The target is a bacterial DUF4440 domain-containing protein.

Target sequence: MPKGRIRRWYTALALALAGCAGAPTPDAPFEETLAAHIQAIQNRDLAALEATITADDELVLIFPGGQRTTTREEYLAFHREWFASDTWTMSFERVGVIEGRDFAVAMVRTLYEDVQDGVPVQSRSWLTLTFRNENGRWALFHDQNTRIP

Starting binder sequence: DVLREKADRVRARLASGDDWHYATIFRYFIKKARKGISPEKLSAFLDSLEADPSLTPVEMLQRTFEFLEENLGDKIDKEQFKRLLEYAREREQ

The structures and binding effects described here, however plausible, are computed rather than measured.

Compared with the starting binder, our first baseline, does the H21->M + I25->M design have improved predicted binding?

Prediction: No, binding declines. On the binder's second helix, I25 rests against target P120 and H21 only grazes it. Both methionines reach that proline, but binder R27 stops leaning on target E113, while binder K31 gains a hydrogen bond to the backbone of target D86. These contacts do not clearly explain the decline.

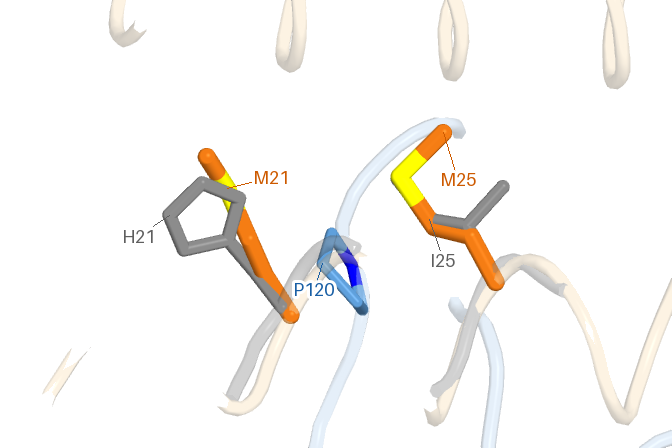
H21->M and I25->M near target P120, with old side chains gray, new ones orange and target residues blue. Each close-up shows one of several predicted models, with close polar atoms joined by dashes; the discussion ignores those that don't recur across predictions.

Would T24->V be preferred over the baseline for engaging the target?

Prediction: Yes, it binds better. T24, on the second helix, lies against target E113 and P120 and hydrogen-bonds to E113. Valine gives up that bond but keeps both contacts, suggesting that a small nonpolar group suits this spot. Binder R27 and K31 change as in the previous design, so their changes are unlikely to explain the gain. V24 joins the baseline.

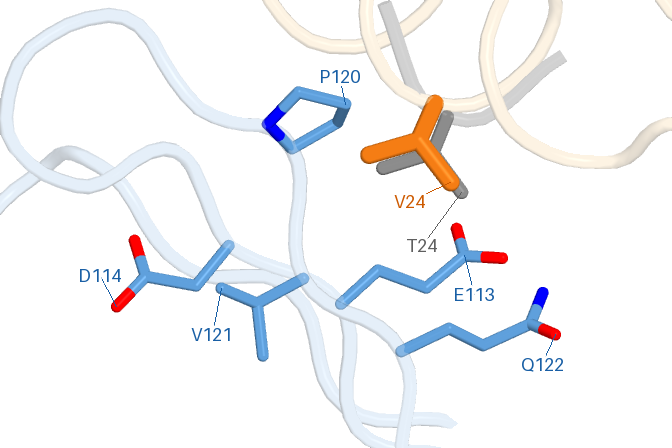
T24->V beside target E113, P120 and their neighbors.

True or false: H21->A + R27->K + L84->F + Y87->H and the baseline are expected to bind about equally?

Prediction: False; the variant binds far worse, with no reliable placement on the target. In the baseline, H21 touches target P120 and R27 forms a salt bridge with target E113. On the binder's fifth helix, L84 and Y87 together cover target V115, G118, V119 and P120. Reshaping that nonpolar cover may be costly, but no edit is isolated.

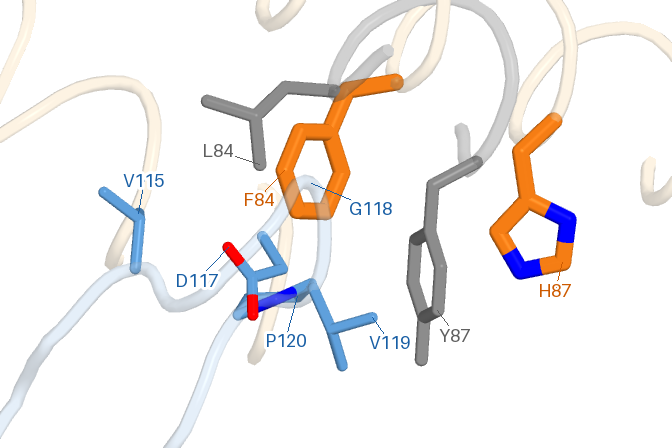
L84->F and Y87->H laid onto the baseline pose, near target V115, V119 and P120.

Is L84->M expected to increase affinity?

Prediction: No; a decrease is expected. Methionine keeps leucine's contacts with target V115 and G118 but misses V119. Binder R11 also loses its salt bridge to target E113, and binder Q80 its hydrogen bond to the target's G118 backbone. Leucine's branched shape seems to fit better than a flexible, unbranched chain.

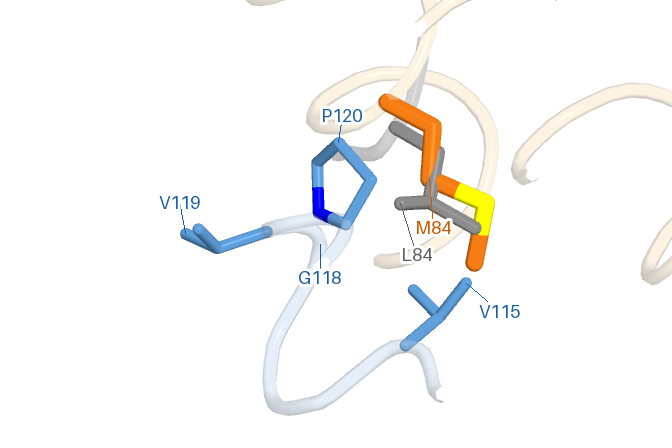
L84->M beside target V115, G118, V119 and P120.

Does V24->F damage modelled binding?

Prediction: It does; binding suffers badly, and no dependable complex emerges. Valine sits against target E113 and P120, where a phenyl ring is probably too bulky to let the helix settle as before.

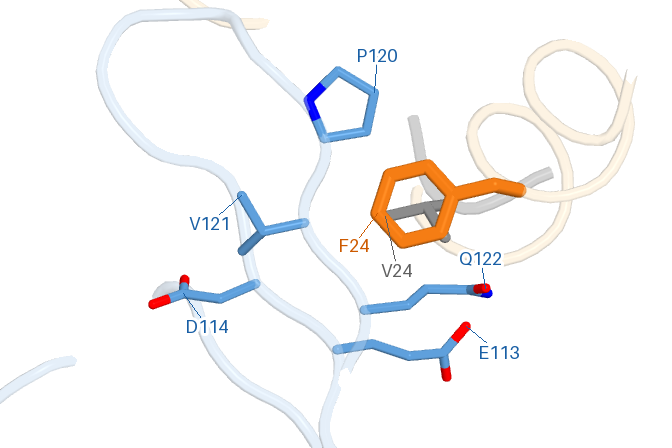
V24->F near target E113 and P120.

How does W20->P + V24->A + I25->V + I30->V fare against the baseline?

Prediction: It fares far worse, and its position on the target is uncertain. Binder W20 spans target P120, V121 and Q122, V24 and I25 also meet P120, and I30 makes no lasting contact. The edits shrink every side chain involved, and proline can disrupt a helix. Either effect could contribute.

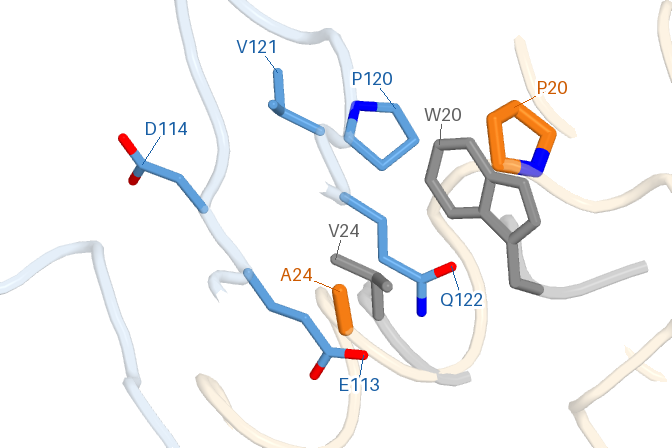
W20->P and V24->A laid onto the baseline pose, near target E113 and P120 to Q122.

Does V24->Y + I25->T + K35->H + L84->M improve on the baseline's predicted binding?

Prediction: No, binding declines steeply. Tyrosine keeps valine's contacts, adds target D114 and V115, and hydrogen-bonds to the target's T87 backbone. However, T25 only skims target P120, H35 loses lysine's faint contact with target D86, and M84 again misses target V119. The salt bridge from binder R11 goes too. Extra contacts at one position do not guarantee a better design.

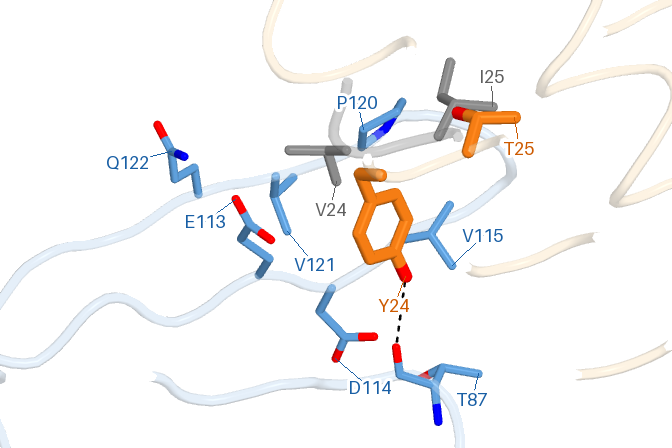
V24->Y and I25->T near target T87, E113, V115 and P120.

Would R27->Q + T64->S be preferred over the baseline?

Prediction: Yes, it binds better. R27 lies on target T89 and pairs with E113, whereas glutamine only brushes both. Binder K31 loses its hydrogen bonds to the target's D86 and W88 backbone, and position 64, on the fourth helix, has no persistent target contact in either form. The contacts do not explain the gain, though the R27 salt bridge is evidently dispensable. Both edits are kept.

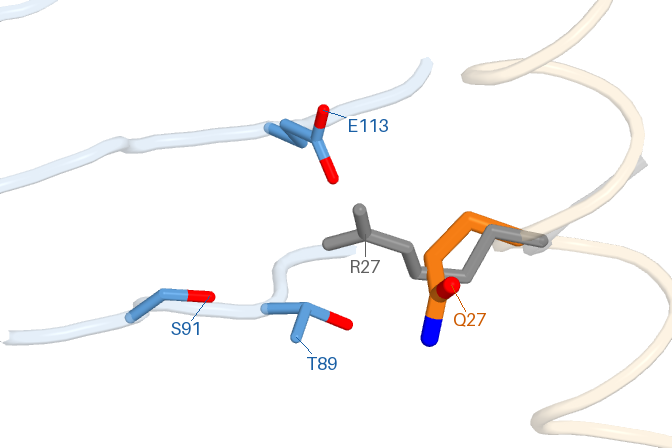
R27->Q near target T89, S91 and E113.

True or false: K31->P + Y87->K is expected to bind about as well as the baseline?

Prediction: False; it binds far worse, without a trustworthy pose. Removing K31 should ease repulsion from nearby target R44, but proline may distort the second helix. Lysine at 87 also replaces the ring covering target V119 and P120 with a charged chain. Either could be responsible.

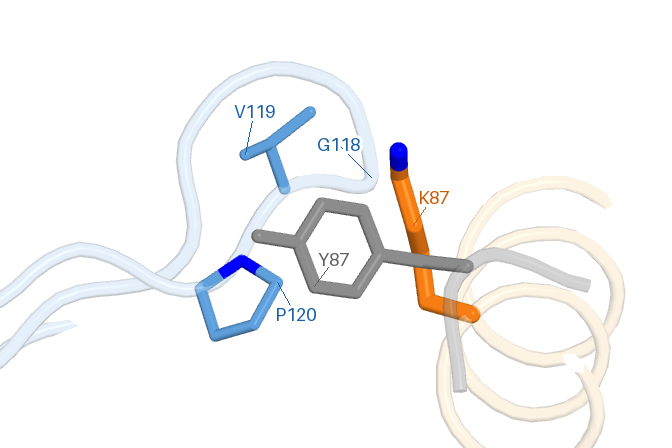
Y87->K near target G118, V119 and P120.

Is W20->S + Q27->S + K31->R + Q80->G expected to raise affinity?

Prediction: No; a large decrease is expected, and the binder finds no convincing placement. Serine cannot match W20's reach across target P120 to Q122, and glycine removes the Q80 side chain that meets target V115 and the G118 backbone. These losses seem likelier causes than shortening the lightly engaged Q27 or keeping a positive charge at 31, but the edits are not separated.

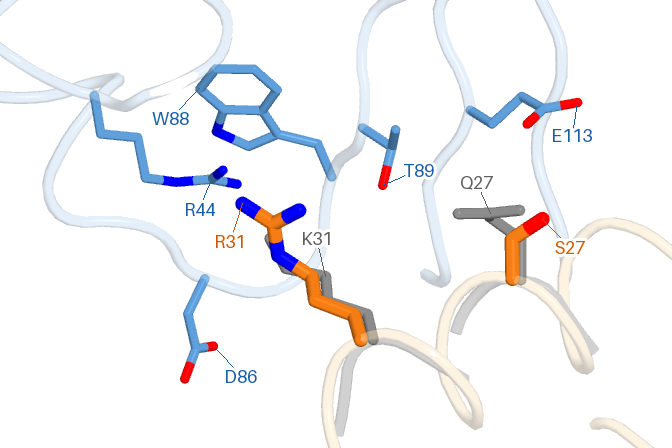
K31->R and Q27->S laid onto the baseline pose, near target R44, D86, T89 and E113.

Does K31->R + K32->Q + P53->T + R83->K harm modelled binding?

Prediction: It doesn't; binding improves. R31 still faces the like charge of target R44, but now lies against it, as arginines can, and hydrogen-bonds to the target's D86 backbone. Q32 trades a salt bridge with D86 for a bond to that backbone, while binder K35 picks up a bridge to D86.

On the fifth helix, K83 pairs with target D117 and rests on G118, both of which R83 scarcely reached. Loop position 53 remains without stable target contact. A better grip on the two acidic loop residues may explain the gain, and all four edits carry forward together.

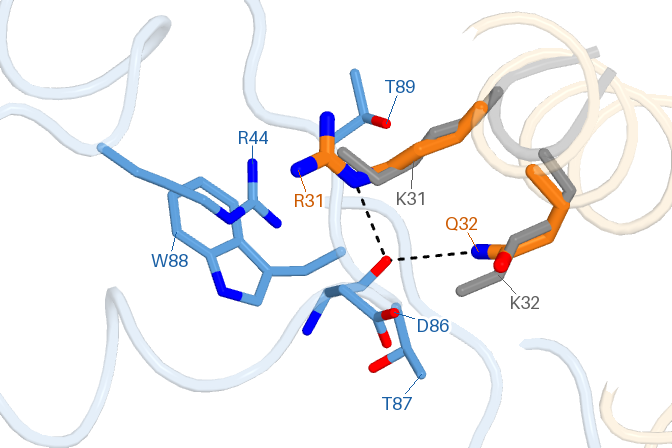
K31->R and K32->Q beside target R44 and D86 to T89.

How does Y28->R + R31->Y + Q80->V + K83->E compare with the baseline?

Prediction: It fares far worse, with no credible docking. The edits remove Y28's ring from target T87 and V115, along with the side chains that bond to the backbone of target D86 and G118. They also put a negative charge where K83 paired with target D117. Any of these could hurt.

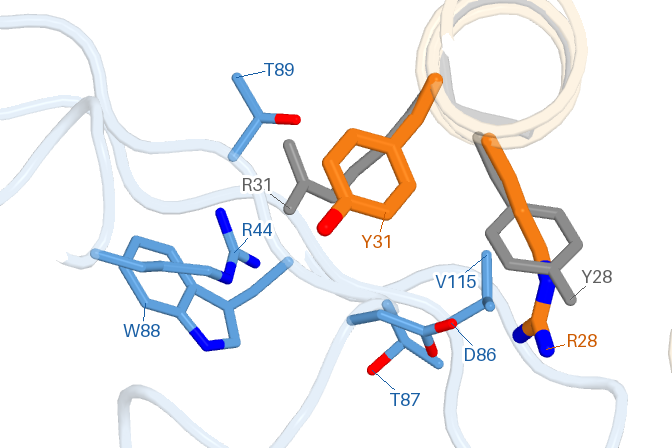
R31->Y and Y28->R laid onto the baseline pose, near target R44, D86, T87 and V115.

Does R31->K + Q32->R + K83->R + E86->R have better predicted binding than the baseline?

Prediction: No, binding declines. K31 no longer lies against target R44 and bonds to the backbone of W88 instead of D86. R32 adds a salt bridge to target D86, R83 preserves the one to D117, and binder position 86 has no sustained contact either way. Binder Q27 slips off target T89. Losing arginine at 31 may matter, and the added salt bridge does not rescue the design.

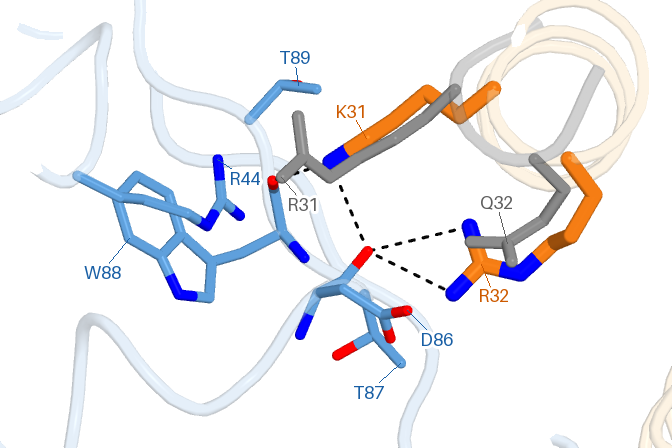
R31->K and Q32->R near target R44, D86 and W88.

Would I25->F + K35->I + K83->D + L84->I be favored over the baseline?

Prediction: No, the baseline binds far better, and the variant's pose is unresolved. The lysines that paired with target D86 and D117 are gone, and D83 would likely repel D117. The nonpolar side chains facing target P120 and V115 change shape too, so blame cannot be assigned.

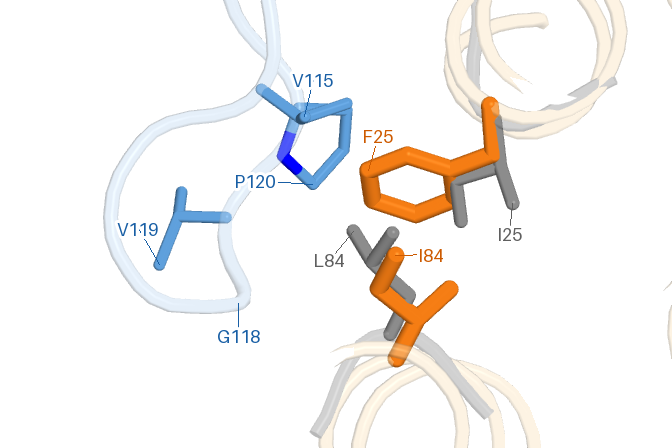
L84->I and I25->F laid onto the baseline pose, near target V115, V119 and P120.

True or false: E79->K and the baseline are expected to bind about equally?

Prediction: True, about equally. Neither side chain at this fifth-helix position holds a contact with the target, which probably explains why reversing the charge matters little. The baseline keeps E79.

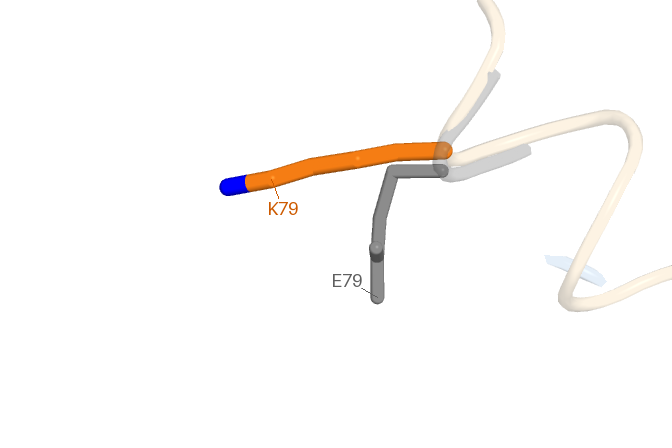
E79->K, with no target residue close enough to draw.

Is R31->D expected to increase affinity?

Prediction: No; a large decrease is expected, and no reliable complex forms. An acid might seem a natural partner for target R44. Yet aspartate is short, cannot donate arginine's hydrogen bond to the target's D86 backbone, and may be repelled by D86 itself.

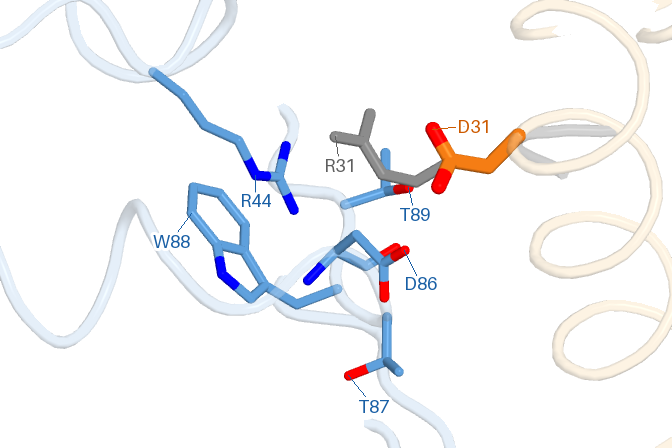
R31->D laid onto the baseline pose, near target R44 and D86.

The best design combines T24->V + R27->Q + K31->R + K32->Q + P53->T + T64->S + R83->K. It is predicted to bind far better than the start, with a confidently modelled interface.

Final binder sequence: DVLREKADRVRARLASGDDWHYAVIFQYFIRQARKGISPEKLSAFLDSLEADTSLTPVEMLQRSFEFLEENLGDKIDKEQFKKLLEYAREREQ

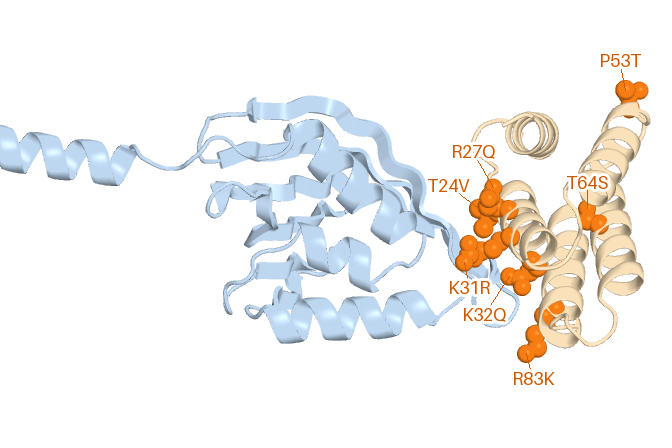
The final complex, with the target pale blue, the binder pale orange and side chains that differ from the start as orange spheres.

The predictions favor nonpolar cover for the target's V115, V119 and P120, supplied by binder W20, V24, I25, Y28, L84 and Y87. Single edits support a compact valine at 24 and leucine over methionine at 84; the evidence for the others comes from contacts and combined edits.

Around that patch, the favored design pairs binder R11, K35 and K83 with target E113, D86 and D117, respectively. Binder R31 and Q32 hydrogen-bond to the target's D86 backbone and Q80 to its G118 backbone, while neutral glutamine suffices at 27. The predictions argue against aromatic bulk at 24 and aspartate at 31, and, less directly, against acids at 83, prolines in the second helix and the loss of the binder's aromatic contacts.